Nanobody design against a Streptomyces umbrinus ANTAR domain-containing protein

Target sequence: MPSREAQQLRRAMKSRPTIDMARGILMTACSCNPDDAWELLVAVSQNSNTKLHEVAEAVVATTTRQEPMPKKFQQHLATALAAGRRD

Starting nanobody (VHH): QVQLVESGGGLVQVGGSLRLSCVVSGSIFNIGVMGWYRQAPGKRREMVADIYNLGVELYAGSVKGRFTISRDNAKKTSYLQMNNVKPEDTGVYYCRLKGSRKYWGQGTQVTVSS

Predicted structure:
């Protein structure tokens, strides 16, 4: 059986690529820089009380499996985008 | 070279409906945000609606529930469905695209008459 340390490393490695892929998708979809994309993910995670990697998985799924994001994530993303906009 | 061409503007009666279209022509790597802005005489250009590639829609408070933005990525086109129009909706409507650069259309006039 793999060690606990190896299991934790594998989870961290898997979580990081998903988050980075989600940041890339948001960069193109929202026409923003990498830091903005990170802040959008964090805002959705915090406001929906959902773990960051789960939000990231939902973002990636829009591309890899053509699944729409849950409406709660869409609503929080809209709020975050509106807060960052200058009218 | 990228160009945005608006169509569908014109005269519409109060309470009526009008649909604006904006077609993106030319080569562009990514189309992230498509939007509609408007400018009434003597006023600043204001956001009406934005639609993001993930399907998120933002609306100005004055048009929520009356206007609907949509996009067709295959046709590189955005649409603004204007329902229950009011005199204050009169103005020049500009299509905007935000990708690696910001692009603006030349505008289409919408005039709401009683």
């Amino acid at each position: 059986m793999p060690s606990r340390e190896a299991q934790q490393l594998r989870r961290a490695m898997k979580s990081r690529p998903t988050i980075d892929m989600a940041r890339g998708i948001l960069m193109t979809a929202c026409s923003c820089n990498p830091d903005d994309a990170w802040e959008l993910l964090v805002a959705v995670s915090q406001n929906s009380n959902t773990k960051l990697h789960e939000v990231a998985e939902a973002v990636v799924a829009t591309t890899t499996r053509q699944e729409p994001m849950p409406k709660k994530f869409q609503q929080h993303l809209a709020t975050a985008l509106a807060a960052g906009r200058r009218d | 070279q990228v160009q945005l061409v608006e169509s569908g503007g014109g005269l519409v009666q109060v309470g009526g409906s009008l649909r604006l279209s904006c077609v993106v022509s030319g080569s562009i790597f990514n189309i992230g945000v498509m939007g509609w802005y408007r400018q009434a005489p003597g006023k600043r250009r204001e956001m009406v609606a934005d639609i993001y590639n993930l399907g998120v829609e933002l609306y100005a408070g004055s048009v929520k529930g009356r206007f609907t933005i949509s996009r067709d990525n295959a046709k590189k086109t955005s649409y603004l469905q204007m329902n229950n129009v009011k005199p204050e909706d009169t103005g020049v409507y500009y299509c905007r695209l935000k990708g690696s650069r910001k692009y603006w259309g030349q505008g289409t006039q919408v005039t709401v008459s009683s």

The site was mostly helical and nonpolar, including target Ala29, Cys30, Leu77, Ala78, Leu81 and Ala82, with polar Ser31 and Arg85 in loops. The nanobody's CDR2 supplied most of the initial packing. Numbering is sequential along each chain. All structures and binding effects here were computed, and however believable, none was measured. Each step was compared with the template, the best design up to then.

Step 1. Swapping Tyr52 to Ile, Asn53 to Gln and Leu54 to Ile in CDR2 raised predicted affinity sharply. Ile52 still lay against target Cys30 and Leu81, and Ile54 against Ala29 and Thr62, while Gln53 added a backbone-to-backbone hydrogen bond with Ala29. Binder Val56 traded target Leu77 for Gln74. The branched side chains may have fitted this nonpolar surface better, but no single swap could be credited. All three entered the template.

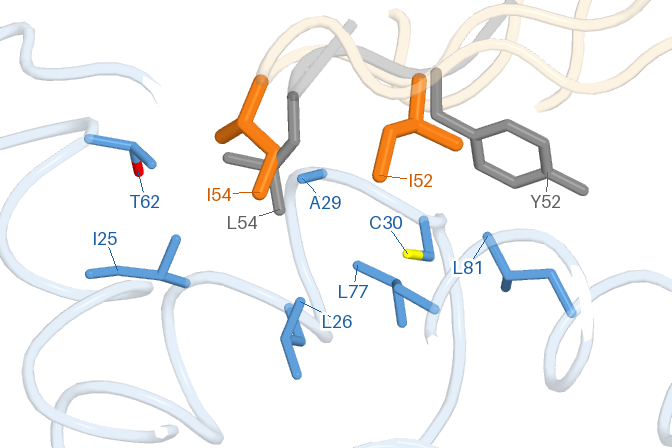
Leu54 to Ile and Tyr52 to Ile near Ala29, Cys30, Thr62 and Leu81, with old side chains gray, new ones orange and target residues blue. The close-ups each come from a single predicted structure, whose polar contacts are dashed; only those that persist from model to model count as bonds in the text.

Step 2. With Ile54 to Thr, predicted affinity fell steeply. Isoleucine had packed against target Ala29 and Thr62, whereas the variant could not be docked reliably. Threonine is also branched but smaller and polar, suggesting that this spot needed hydrophobic bulk.

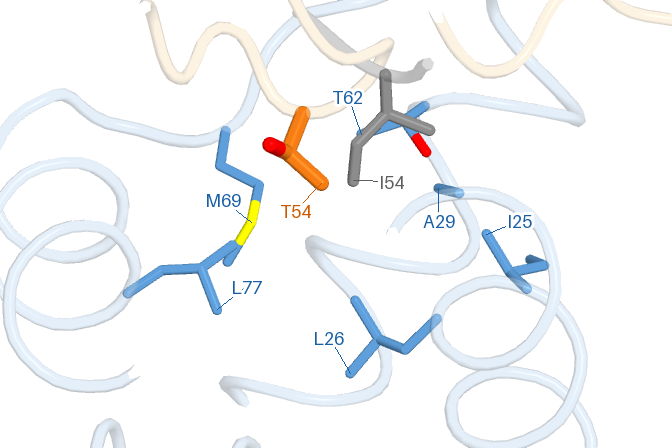
Ile54 to Thr, with target Leu26, Ala29 and Thr62.

Step 3. Arg96 to Trp, in CDR3, was predicted to bind better and became the template. The arginine had no stable partner, and in the starting design it had sat near the like-charged target Arg85. Tryptophan packed against Arg85, and binder Asn30 gained a hydrogen bond to target Ser31. Replacing a positive charge with an aromatic ring plausibly suited the neighboring arginine.

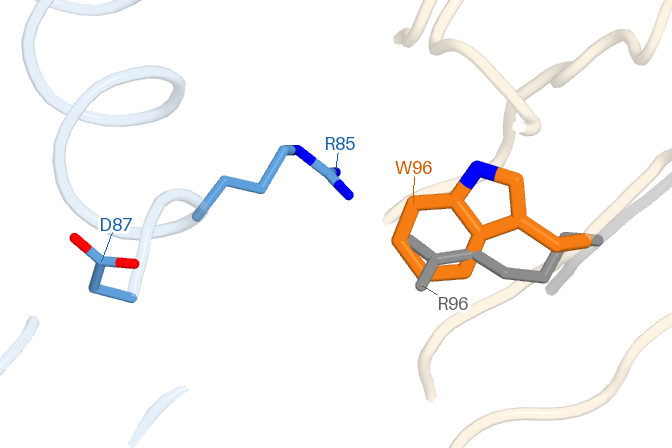
Arg96 to Trp, with target Arg85 and Asp87.

Step 4. Changing Gly99 to Thr in CDR3 decreased predicted affinity. Glycine had only grazed target Ser31. Threonine bonded to it through the backbone, but binder Asn30 lost its own hydrogen bond to that serine, apparently a poor exchange.

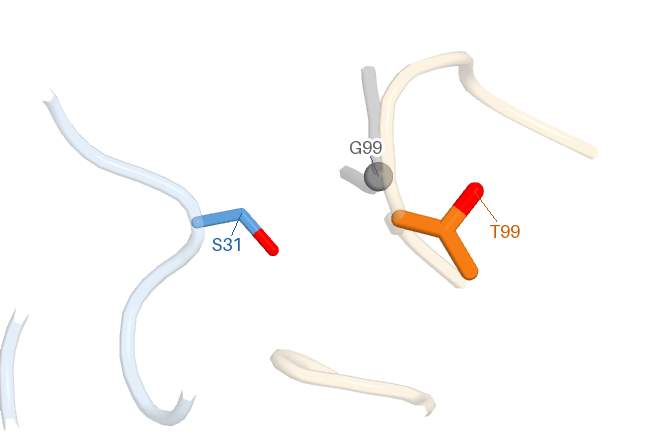
Gly99 to Thr, with target Ser31.

Step 5. Gly99 to Arg had a strongly negative predicted effect. Arginine hardly reached target Ser31, and CDR1 lost its hydrogen bonds from Asn30 to Thr28 and Ser31 and from Gly32 to Ser31, although binder Met47 gained contact with Arg85. As with threonine, a side chain here seemed to unsettle CDR1.

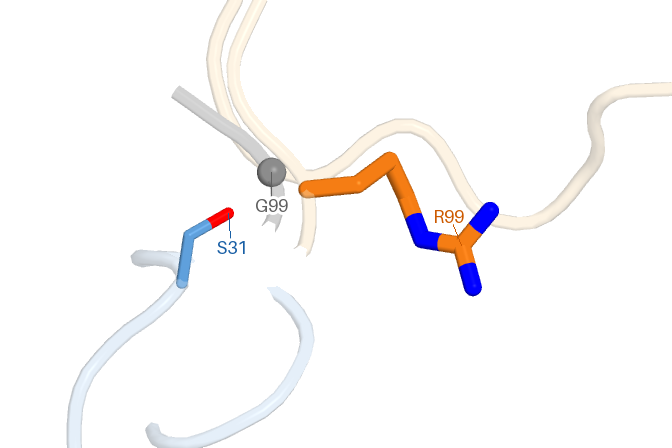
Gly99 to Arg, with target Ser31.

Step 6. The combination of Asn30 to His, Ile54 to Met and Gly99 to Leu was far inferior by the score. His30 rested on target Thr28 without asparagine's hydrogen bonds, and Leu99 found no lasting contact. Binder Gly32 lost its bond to Ser31, and Trp96 left Arg85. Met54 additionally reached target Val59 and Met69, so broader packing did not rescue this set, though methionine's own effect remained unknown.

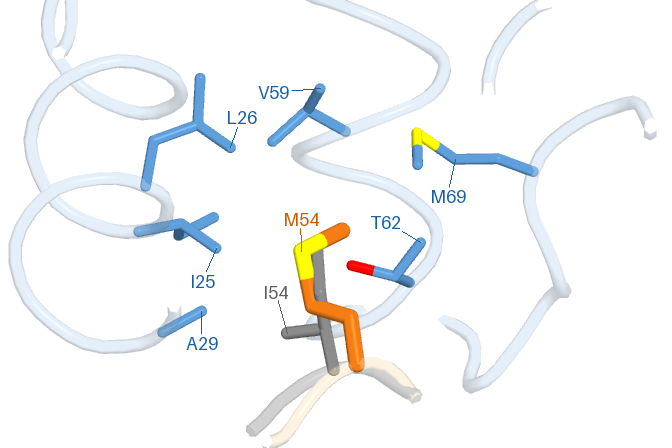
Ile54 to Met, with target Ala29, Val59, Thr62 and Met69.

Step 7. Val33 to Ile, in CDR1, left predicted affinity essentially unchanged. Both residues packed against target Cys30, and binder Asp50 picked up some packing with Arg85. The extra carbon seemed tolerated without benefit, and valine stayed.

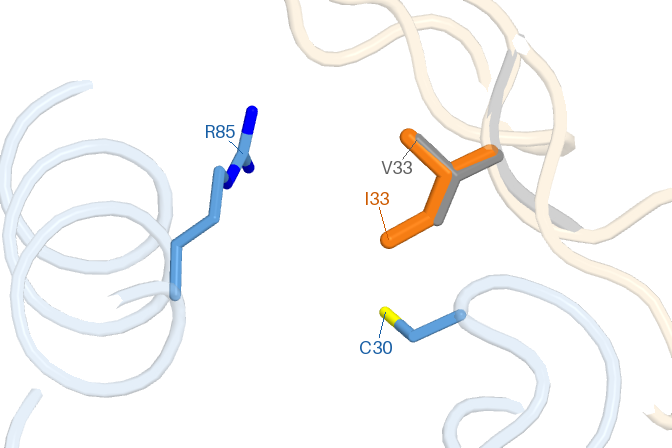
Val33 to Ile, with target Cys30 and Arg85.

Step 8. After Gln53 to Leu, the nanobody was predicted to bind much worse. Leucine preserved both the packing and the backbone bond with target Ala29. Binder Asn30 lost its bond to Ser31, while Lys98 gained one to that serine's backbone and Val56 reached Leu77. These mixed changes did not explain so large a drop.

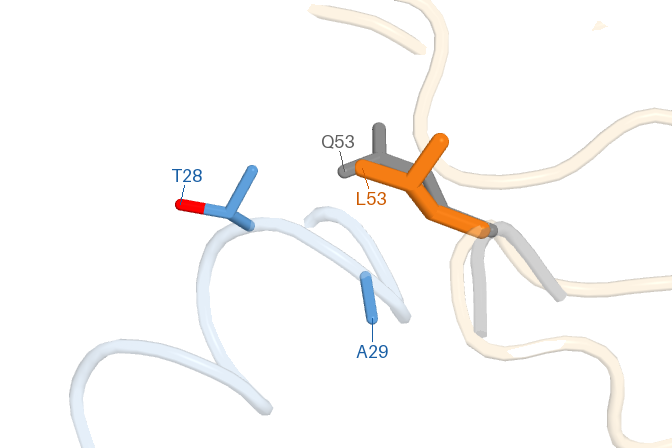
Gln53 to Leu, with target Thr28 and Ala29.

Step 9. Replacing Asp50 with Trp in CDR2 increased predicted affinity, and the swap was carried forward. Aspartate's salt bridge with target Arg85 gave way to tryptophan packing. Binder Tyr37 and Trp96 lost their contacts with Arg85, while Met47 gained one and Val56 reached Leu77. An indole ring can lie against an arginine's chain and flat charged group, which may have been worth more than the ion pair.

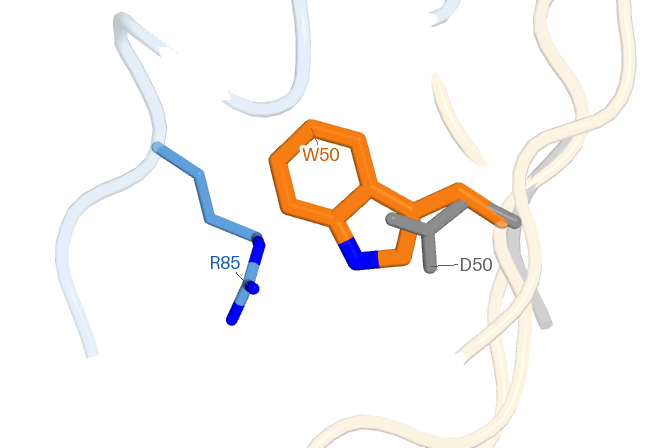
Asp50 to Trp, with target Arg85.

Step 10. For Gly55 to Thr, in CDR2, predicted affinity dropped heavily. Glycine had just brushed target Gln74, and the variant had no dependable binding mode. The loop may have needed a backbone shape or close clearance that glycine allows.

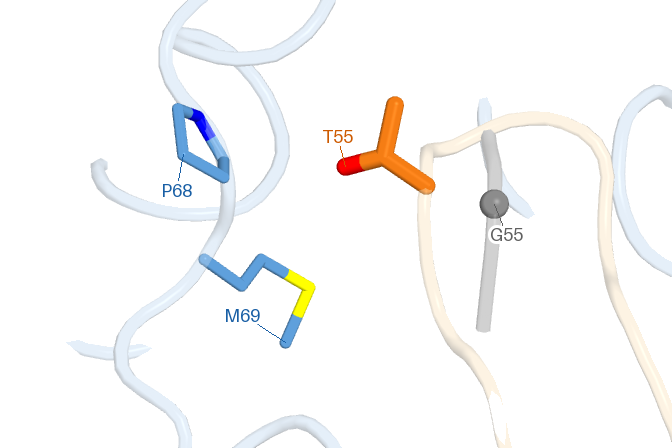
Gly55 to Thr, with target Pro68 and Met69.

Step 11. Gln53 to Asp lowered predicted affinity greatly. Aspartate still touched target Ala29 but lacked the backbone bond, and binder Lys98 exchanged packing on Ser31 for a bond to its backbone. Since leucine had kept the Ala29 bond and also fared badly, glutamine's long, neutral, polar side chain probably mattered in itself.

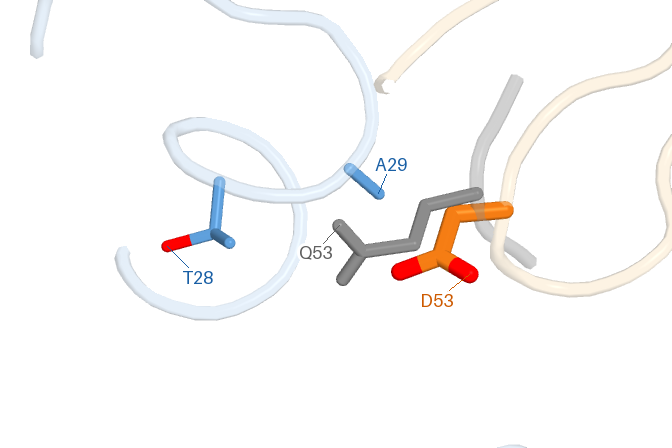
Gln53 to Asp, with target Thr28 and Ala29.

Step 12. Together, Val33 to Ile, Trp50 to Val and Gly99 to Ser were predicted to bind far worse. No trustworthy complex emerged to compare with the template's packing on target Cys30 and Arg85. Ile33 had been neutral alone in an earlier template, so the lost ring and lost glycine were likelier causes.

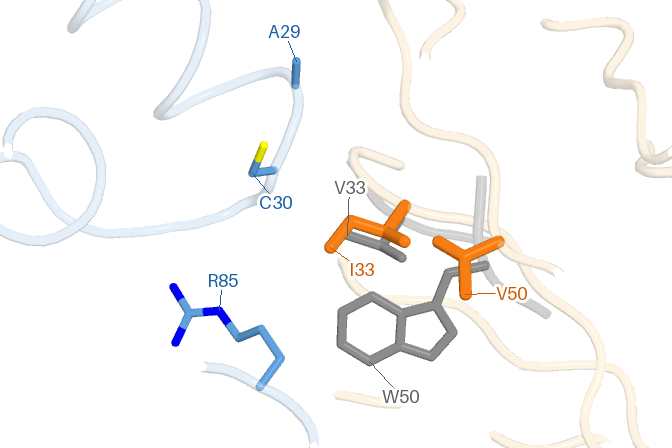
Val33 to Ile and Trp50 to Val, with target Ala29, Cys30 and Arg85.

Step 13. Swapping Gly55 to Pro, Val56 to Ser and Gly99 to Glu produced a large decrease in predicted affinity. The nanobody's placement became uncertain. Valine had covered target Gln74, Leu77 and Ala78, a role for which small, polar serine seemed ill suited, but both glycines had also been sensitive to single swaps.

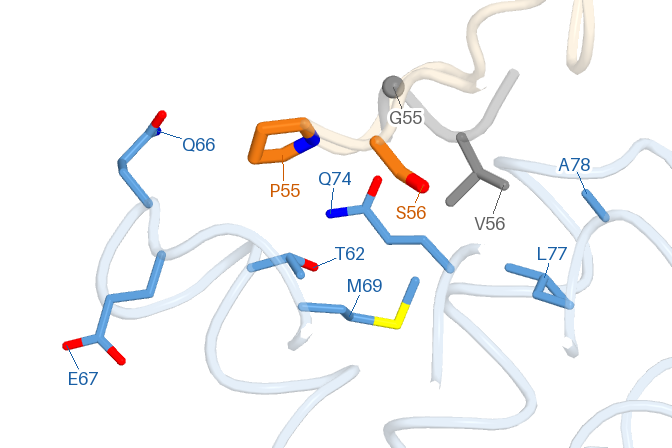
Val56 to Ser and Gly55 to Pro, with target Met69, Gln74, Leu77 and Ala78.

Step 14. With Gly32 to Phe in CDR1, the predicted effect was severely negative. Glycine's backbone had bonded to target Ser31, and the variant yielded no convincing arrangement. Such a close approach probably left no room for a ring.

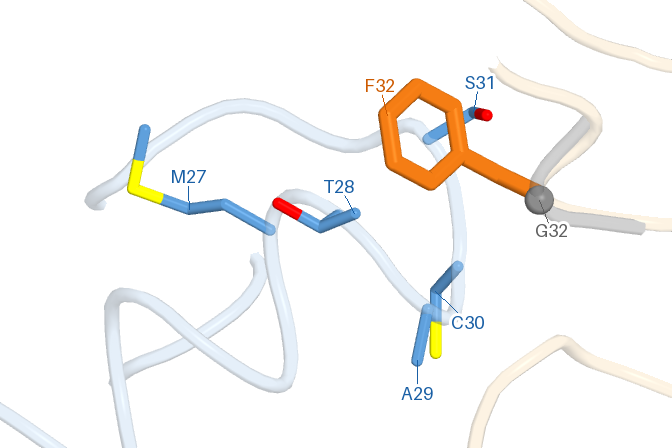
Gly32 to Phe, laid onto the template's pose, with target Thr28, Ala29, Cys30 and Ser31.

Step 15. Lys98 to His, in CDR3, was inferior by the score. Histidine retained lysine's backbone bond and packing with target Ser31, but the bond from binder Asn30 to that serine disappeared. The shorter, stiffer side chain may have disturbed this shared site.

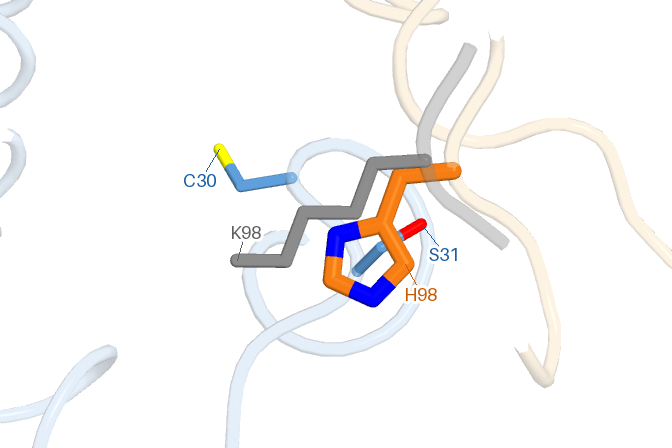
Lys98 to His, with target Cys30 and Ser31.

Step 16. On changing Leu58 to Phe in CDR2, predicted affinity fell markedly. Leucine had spanned target Ala78 and Ala82, while phenylalanine touched only Ala78. Binder Val56 also lost Ala78, and Met47 lost Arg85, as though the ring had propped the nanobody away from the helix.

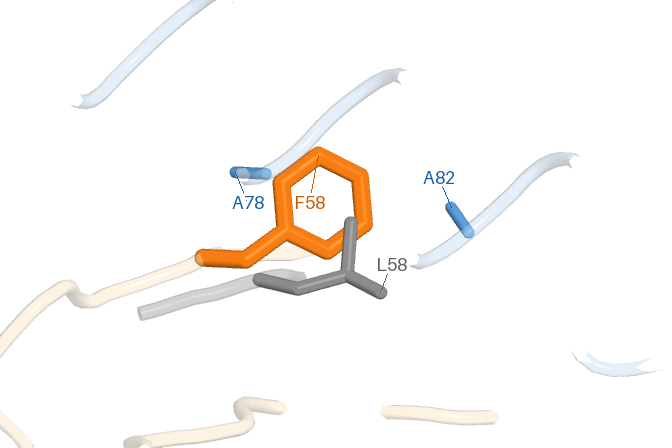
Leu58 to Phe, with target Ala78 and Ala82.

Step 17. The set of Gly32 to Gln, Ile52 to Met and Leu58 to Glu was predicted to bind much worse. Its contacts could not be assigned with confidence. Crowding near target Ser31, altered packing on Cys30 and Leu81, or a charge against Ala78 and Ala82 could each have contributed.

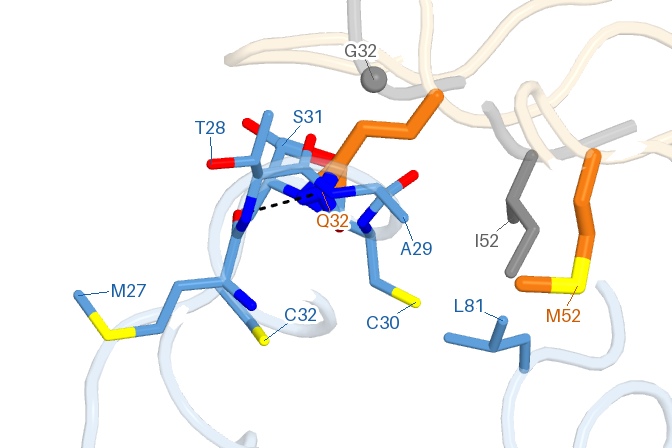
Gly32 to Gln and Ile52 to Met, with target Cys30, Ser31 and Leu81.

The best design was the template from step 9, carrying Trp50, Ile52, Gln53, Ile54 and Trp96. It had a confidently modelled interface and was predicted to bind far better than the start.

Final sequence: QVQLVESGGGLVQVGGSLRLSCVVSGSIFNIGVMGWYRQAPGKRREMVAWIIQIGVELYAGSVKGRFTISRDNAKKTSYLQMNNVKPEDTGVYYCWLKGSRKYWGQGTQVTVSS

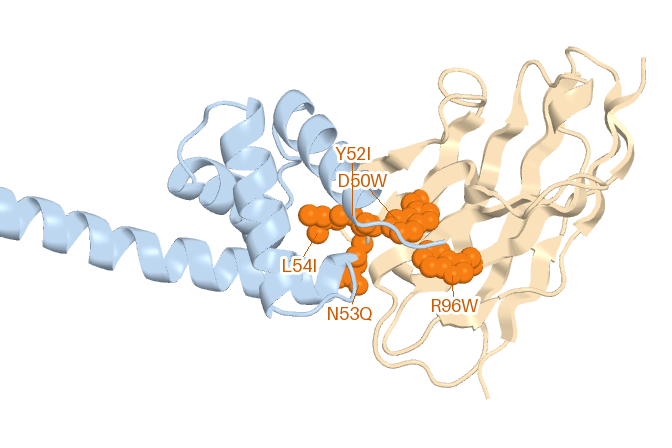
The whole final complex, with the target pale blue, the binder pale orange and side chains that differ from the start as orange spheres.

Overall, the predictions favored aliphatic binder side chains over the target's helices: Ile52 on Cys30 and Leu81, Ile54 on Ala29 and Thr62, Val56 on Gln74, Leu77 and Ala78, and Leu58 on Ala78 and Ala82. Valine or isoleucine served at binder position 33. Near target Arg85 they favored tryptophan over a charged residue at positions 50 and 96, although only Trp50, alongside Met47, finally touched it.

At target Thr28, Ala29 and Ser31, the predictions favored hydrogen bonds from binder Asn30 and from the backbones of Gly32, Gln53 and Lys98. They argued against replacing the binder's glycines at 32, 55 and 99, and against a small polar residue at 54, an aromatic ring at 58, leucine or aspartate at 53, and histidine at 98.